# Side-chain preferences of a nanobody against the putative regulatory protein ENW42_05905

A phenylalanine, set in a β-strand, is the only aromatic residue in the site studied here on ENW42_05905, a putative regulatory protein from an Armatimonadota bacterium. Around it lie aliphatic side chains, helical surface and a loop bearing two aspartates. All structures and binding changes described below were predicted by computation, not observed.

Target sequence: MNVISVGFGNYVTCERIVAIISPDSSPIKRAVQEARKVGNLIDATQGRKTKSVVFTDDGRLVISGLGPETLAKRMNSEVAGADLE

Starting nanobody: QVQLQESGGGLVQPGGSLRLSCAASGDFDSILVMGWYRQSPGKQRELVATIIGDIVINHVYSVKGRFTISRENAKNAWYLQMNSLKPEDTGVYYCHAITDSFRASWGQGTQVTVSS

Structure prediction before any mutation:
């Protein structure tokens, strides 16, 4: 089971990630707003600008202040640079 | 809530094609995420393709250009078109959905076997 940091000590299991998407489109923005309203949102931004929305296979959304490219690089390096800590 | 049923699997020769269908019963219009996974014998289940809104994501490089996910709202369904099939594509294929109430649902799986 591999994890990546999504910022501020928050981690997401790589195997559960469905997508890492920029919050630029209206449907994605609406999904985030609705997830927050019903308590299905993990907010890993600590109030900073959201740059990524992470969809997981159980239906939870994670928002992160890290960009999608940054998170994707962390996923790709999880085998080669496991737990860069 | 939705319930999912796969169809379209079967035995096919290498180089052949199959189209998997995932039929959803219940509130199809509530589906936010539509997906296909597969599990080969002795391996972990892997995500193949996803639709979120209008965004299509292909997750497996070895099937790039051969597999296409699509949806047909009028039939309450989405599909995985699989072309140029190879023996390594053999496995059980599952459809997956997440609704706008953030509930996940899985189908029962349909077997795809690619062999001479």
């Amino acid at each position: 089971m591999n994890v990546i940091s999504v910022g501020f000590g928050n981690y997401v299991t790589c195997e559960r990630i469905v997508a890492i998407i920029s919050p630029d489109s209206s449907p994605i923005k609406r999904a985030v707003q609705e997830a927050r309203k019903v308590g299905n949102l993990i907010d890993a931004t600590q109030g900073r600008k959201t740059k990524s929305v992470v969809f997981t296979d159980d239906g939870r959304l994670v928002i992160s202040g890290l960009g999608p490219e940054t998170l994707a690089k962390r996923m790709n390096s999880e085998v080669a640079g496991a737990d860069l800590e | 809530q939705v319930q999912l049923q796969e169809s379209g699997g079967g035995l096919v020769q290498p180089g052949g094609s199959l189209r998997l269908s995932c039929a959803a019963s219940g509130d199809f219009d509530s589906i936010l995420v539509m997906g296909w996974y597969r599990q080969s014998p002795g391996k972990q289940r892997e995500l193949v393709a996803t639709i979120i809104g209008d965004i299509v994501i292909n997750h497996v490089y070895s099937v790039k250009g051969r597999f296409t996910i699509s949806r047909e709202n009028a039939k309450n369904a989405w599909y995985l078109q699989m072309n140029s099939l190879k023996p390594e594509d053999t496995g059980v294929y599952y459809c997956h959905a997440i609704t706008d109430s953030f509930r996940a649902s899985w189908g029962q799986g349909t077997q795809v076997t690619v062999s001479s």

Residues are numbered sequentially along each chain, without an antibody numbering scheme. Each design made substitutions in the parent sequence, meaning the best nanobody up to that point, and was compared with it.

## Facing the target's strands

T50I replaced a CDR2 threonine that packed against target Val18. Versus the parent sequence, it was predicted to bind far worse. No reliable complex emerged, so the cause is uncertain, but isoleucine may have been too bulky or lacked a useful hydroxyl.

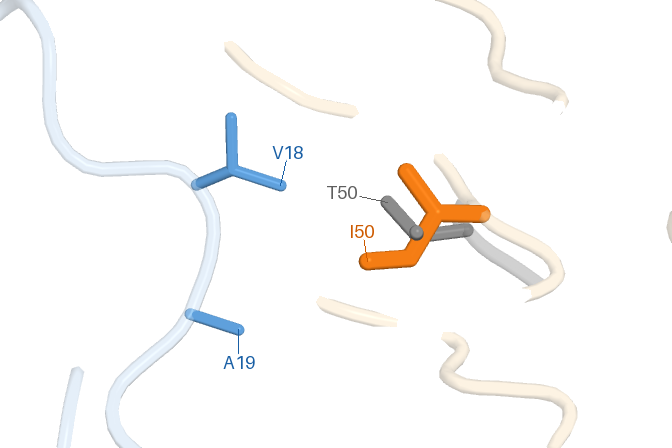
T50I near target Val18 and Ala19, with the old side chain in gray, the new one in orange and target residues in blue. Dashes in these pictures mark polar contacts in a single prediction; some don't hold up in repeat predictions, and the text doesn't count them.

T50W+H96K altered the same threonine and a CDR3 histidine that lay against target Asp57 and hydrogen-bonded to its backbone. The variant lost heavily on predicted affinity and could not be placed with confidence. Tryptophan may have crowded the strand, or lysine may have missed the histidine's bond.

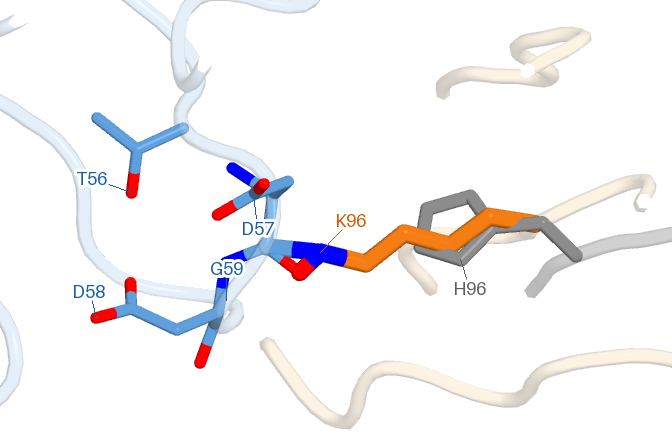
H96K beside target Thr56, Asp57, Asp58 and Gly59.

V33D changed the CDR1 valine resting on target Phe55. The computed result was a large loss of binding, with no dependable pose. Burying a carboxylate against an aromatic face strips away its water without compensation, which probably explains the penalty.

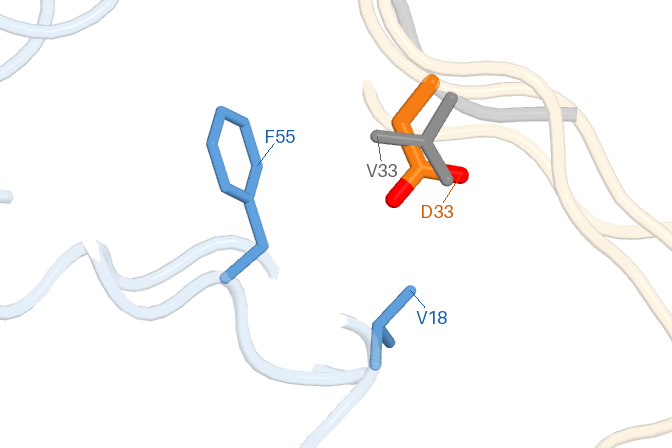
V33D near target Val18 and Phe55.

T50M+I57V paired another replacement of the threonine with shortening of nanobody Ile57, which packed on target Ala19 and Ile21. Predicted binding was greatly weakened, and the binding mode was unresolved. Neither substitution was isolated, although every larger residue tried at position 50 had now accompanied a loss.

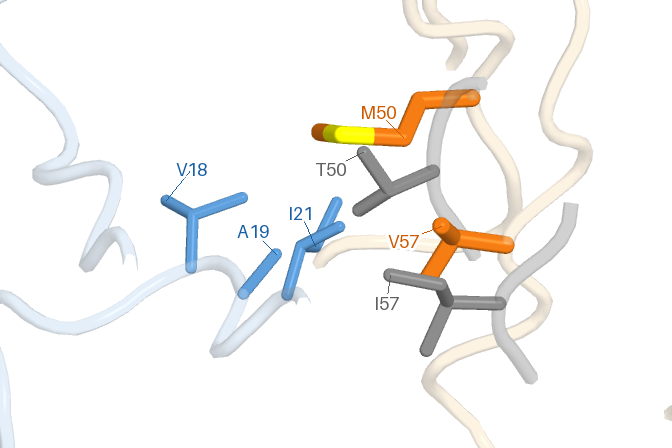
T50M+I57V alongside target Val18, Ala19 and Ile21.

## The CDR loops between helix and sheet

I98K+F102L changed two CDR3 residues. Ile98 touched target Asp57 and Gly59, while Phe102 spread across target Glu34, Ala35, Val38, Asn40, Gly59 and Leu61. Versus the parent sequence, the pair was expected to bind much worse. Without a credible complex, the added charge could not be distinguished from the lost ring as the cause.

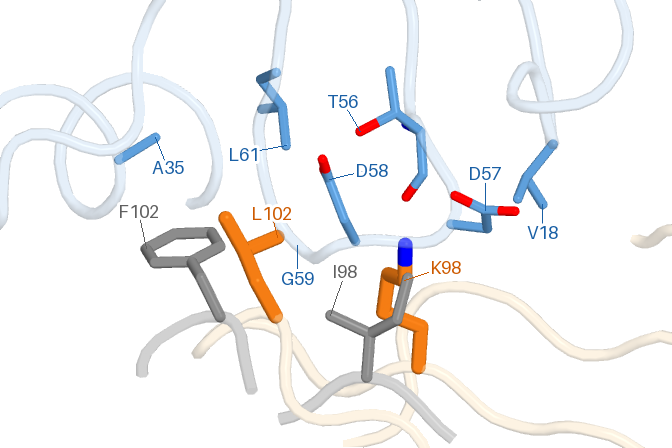
I98K+F102L among target residues including Ala35, Asp57, Gly59 and Leu61.

L32M+I52N replaced a CDR1 leucine that grazed target Ala31 and Phe55, and a CDR2 isoleucine that packed on target Ile21 and Phe55. The variant lost badly on modelled affinity and yielded no trustworthy pose. A polar amide would suit this hydrophobic patch poorly, though the methionine may have contributed.

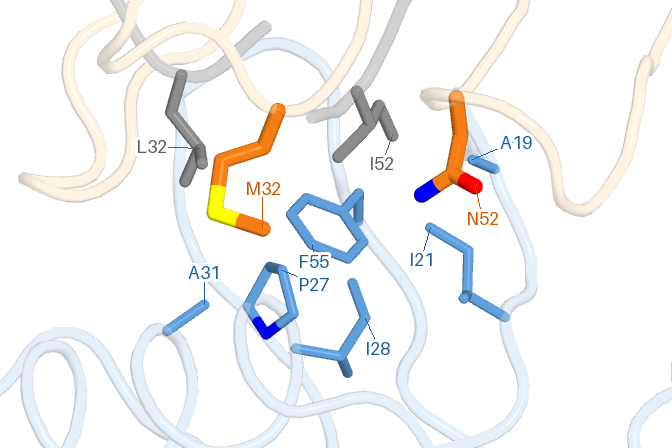
L32M+I52N near target Ile21, Ala31 and Phe55.

I98K alone removed the isoleucine lying against target Asp57 and Gly59. The result was a steep predicted loss, again without a reliable complex, so lysine sufficed to account for the earlier I98K+F102L outcome. Despite the nearby aspartate, this position apparently called for compact nonpolar packing more than a positive charge.

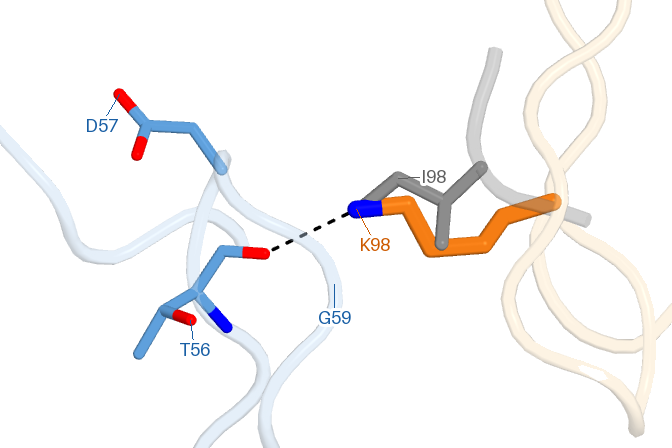
I98K beside target Thr56, Asp57 and Gly59.

## The aspartate loop and the interface rim

A104V enlarged a CDR3 alanine that packed against target Asp58. Computed binding improved, and the design became the parent sequence. Valine touched the same aspartate; it may have fitted more snugly, but no new partner explained the gain.

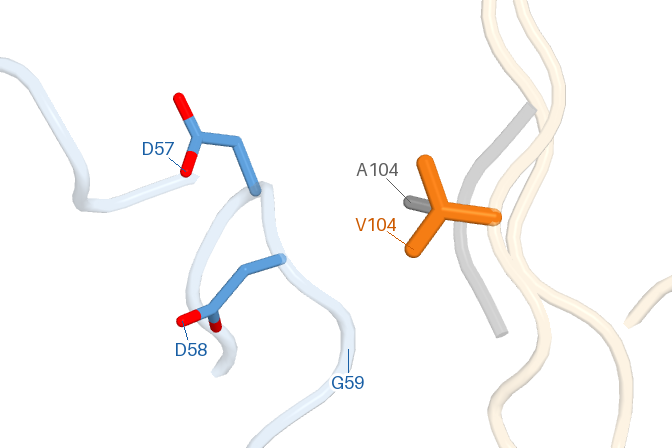
A104V next to target Asp57, Asp58 and Gly59.

G53D added a side chain at a CDR2 glycine that had no persistent target contact. It was predicted to bind better and was carried forward. The aspartate hydrogen-bonded to target Ser25 and packed on target Ile28, plausibly anchoring the loop.

Neighbouring nanobody residues adjusted. Thr50 exchanged packing on target Val18 for a hydrogen bond to its backbone, Ile52 reached target Ala19 and Ile28, and Ile57 left target Ile21.

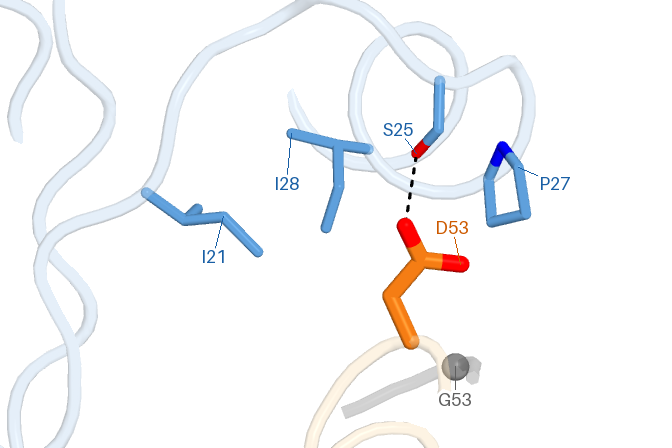
G53D near target Ile21, Ser25, Pro27 and Ile28.

V104I added one carbon to the valine touching target Asp58. Against the parent sequence, it lost substantially on predicted affinity. Isoleucine kept that contact, but nanobody His59 lost its hydrogen bond to the target's Val18 backbone, and nanobody Ile57 and Phe102 parted from target Ala19 and Val38, respectively. The extra bulk may have levered the surfaces apart.

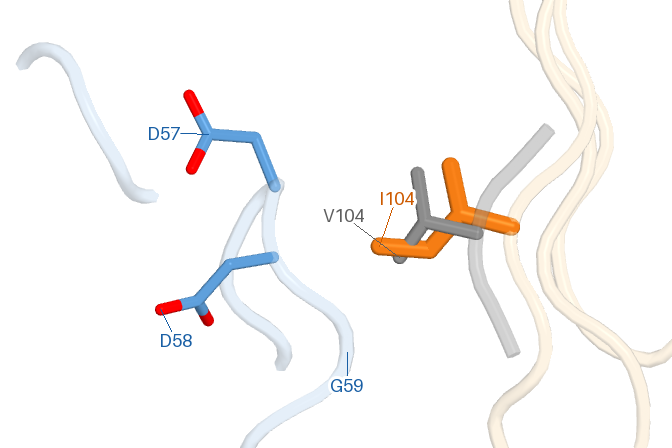
V104I next to target Asp57, Asp58 and Gly59.

S101Y replaced a CDR3 serine with no lasting target contact. The computed result was approximate parity, and the substitution was not retained. Nanobody His59 gained packing on target Val18, but the tyrosine found no steady partner, which probably explains its neutrality.

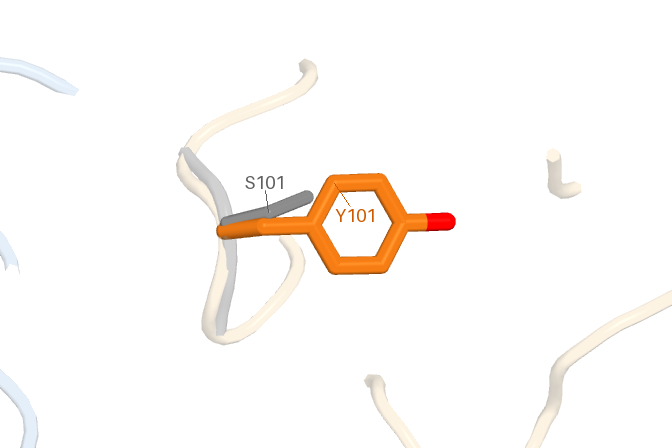
S101Y, with no target residue close enough to be drawn.

## The hydrophobic centre

I52T+I98V shortened two isoleucines, the first then packing on target Ala19, Ile28 and Phe55, the second on target Gly59. Predicted binding was sharply weakened, and the nanobody shifted. Thr52 hydrogen-bonded to the target's Ile20 backbone and touched target Ile21, while Val98 made no steady contact.

New contacts formed with target Ala19, Glu69 and Asn76, but nanobody Asp53 and His96 lost their bonds to target Ser25 and Asp57. Reduced hydrophobic packing at either substituted position may have unseated the binder.

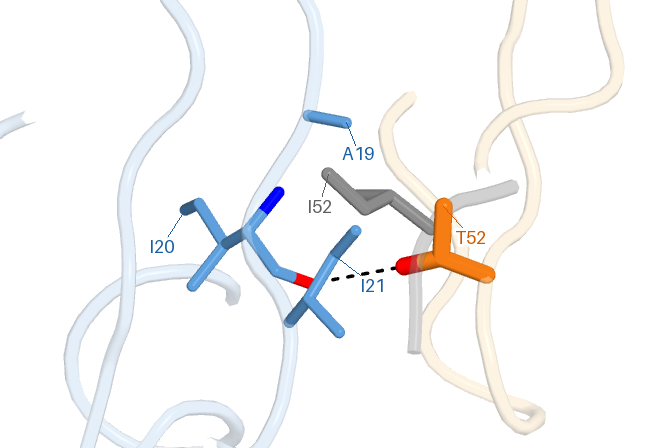
I52T near target Ala19, Ile20 and Ile21, with the old binder laid onto the new pose.

H96V+F102W replaced the histidine bonded to the target's Asp57 backbone and the phenylalanine covering target Ala31, Glu34, Ala35, Val38, Asn40 and Leu61. It was expected to bind far worse than the parent sequence, and no convincing pose was found. Valine's side chain cannot hydrogen-bond, and tryptophan may have been too large; either could have been responsible.

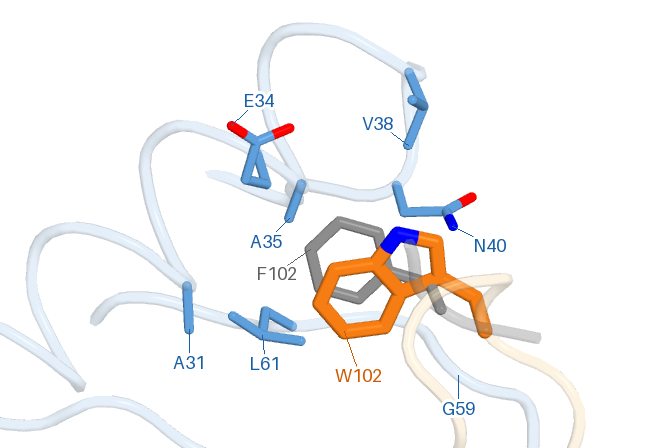
F102W among target residues including Glu34, Ala35, Val38 and Leu61.

I52V trimmed the isoleucine contacting target Ala19, Ile28 and Phe55. It roughly tied on predicted affinity and was not kept. Valine packed on target Ile21 and Phe55, suggesting that a smaller side chain could serve here if it stayed nonpolar.

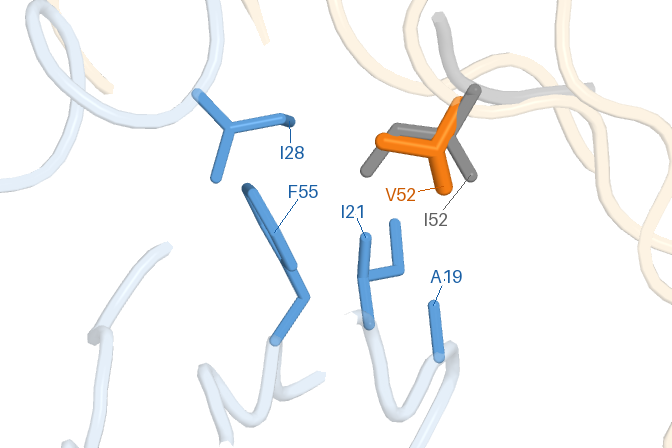
I52V near target Ala19, Ile21, Ile28 and Phe55.

## The helical face and its surroundings

D100L+F102L changed a CDR3 aspartate that brushed target Glu34, together with the broadly packed Phe102. The result was a predicted gain, and the pair entered the parent sequence. Leu100 packed on target Pro27, and Leu102 retained target Glu34, Ala35 and Leu61. Removing a negative charge near the glutamate may have helped, as may a better fit at position 102, but neither was tested alone.

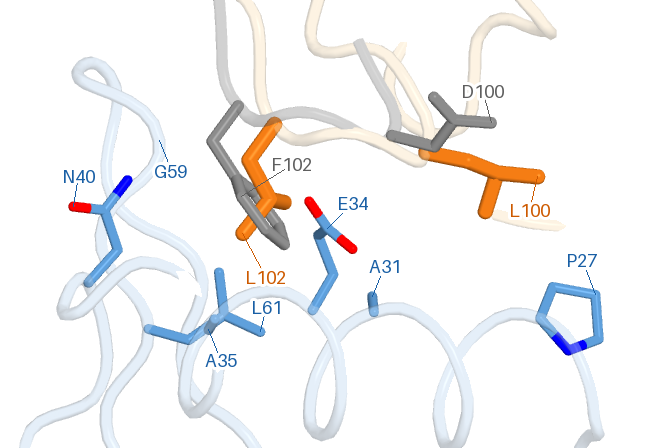
D100L+F102L near target Pro27, Glu34, Ala35 and Leu61.

T50S+L102R replaced the threonine bonded to the target's Val18 backbone and the leucine on target Glu34, Ala35 and Leu61. Computed binding was greatly weakened. Serine preserved its bond, but nanobody His59 lost its own to the same residue. Arginine touched target Ala35 and Leu61 without pairing with Glu34, so its charge may have been poorly accommodated, although the threonine's missing methyl could also have mattered.

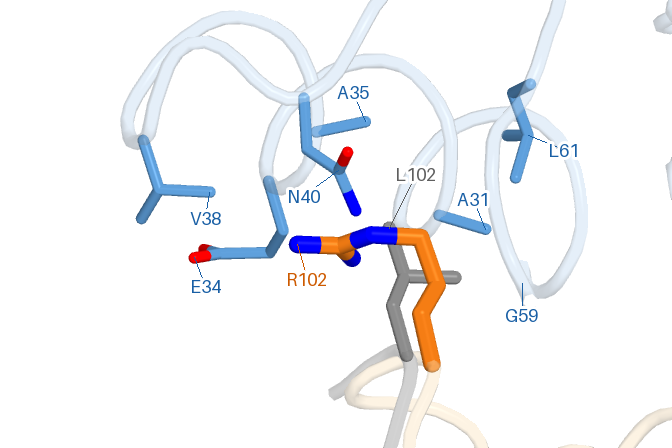
L102R among target residues including Glu34, Ala35 and Leu61.

L100T+V104A replaced the leucine on target Pro27 and the valine on target Asp58. Versus the parent sequence, it was predicted to bind better and was adopted. Thr100 only skimmed target Glu34, and the restored alanine still packed on Asp58. These contacts did not explain the gain, and neither substitution could be credited separately.

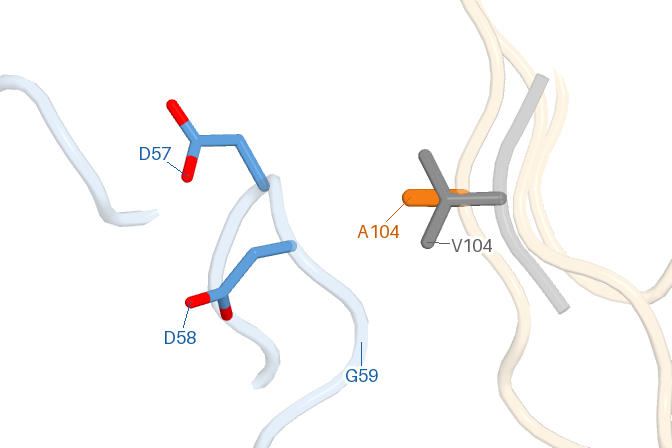
V104A next to target Asp57, Asp58 and Gly59.

## The complex and its requirements

That design was the best overall. It differed from the start by G53D+D100T+F102L, had a confidently modelled interface and was predicted to bind far better.

Final nanobody: QVQLQESGGGLVQPGGSLRLSCAASGDFDSILVMGWYRQSPGKQRELVATIIDDIVINHVYSVKGRFTISRENAKNAWYLQMNSLKPEDTGVYYCHAITTSLRASWGQGTQVTVSS

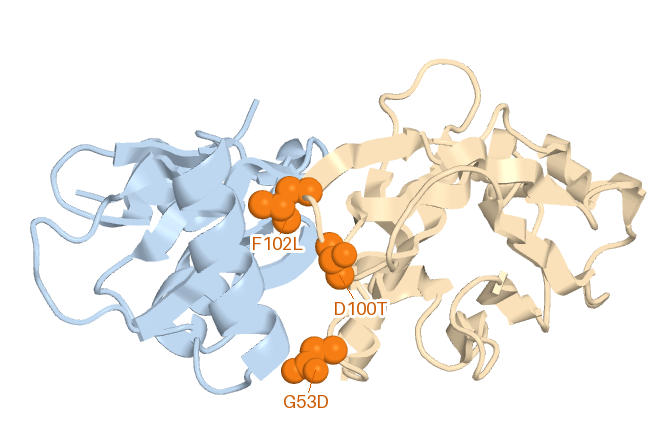
The final complex, with the target in pale blue, the nanobody in pale orange and side chains differing from the start as orange spheres.

The predictions favored a nonpolar centre, with nanobody Leu32, Val33 and Ile52 on target Phe55, Leu47 on target Val18, and Ile57 on target Ala19. Valine also served at position 52. In CDR3, they favored Ile98 against target Gly59, leucine or phenylalanine at 102 against the target's helix and Leu61, and alanine or valine at 104 beside target Asp58.

Around this packing, the best design placed hydrogen bonds from nanobody Thr50 and His59 to the target's Val18 backbone, from His96 to its Asp57 backbone, and from Asp53 to its Ser25. At the nanobody's periphery, both gains involving position 100 left it uncharged, and position 101 was indifferent to tyrosine.

The clearest substitutions to avoid were aspartate at 33, lysine at 98, and isoleucine at 50 or 104. Polar residues at 52, arginine or tryptophan at 102, and replacements of His96 also looked unfavorable, though only in combination with other changes. The predictions thus favored modest hydrophobic side chains at the centre, with polar groups where the target offered a hydrogen-bonding partner.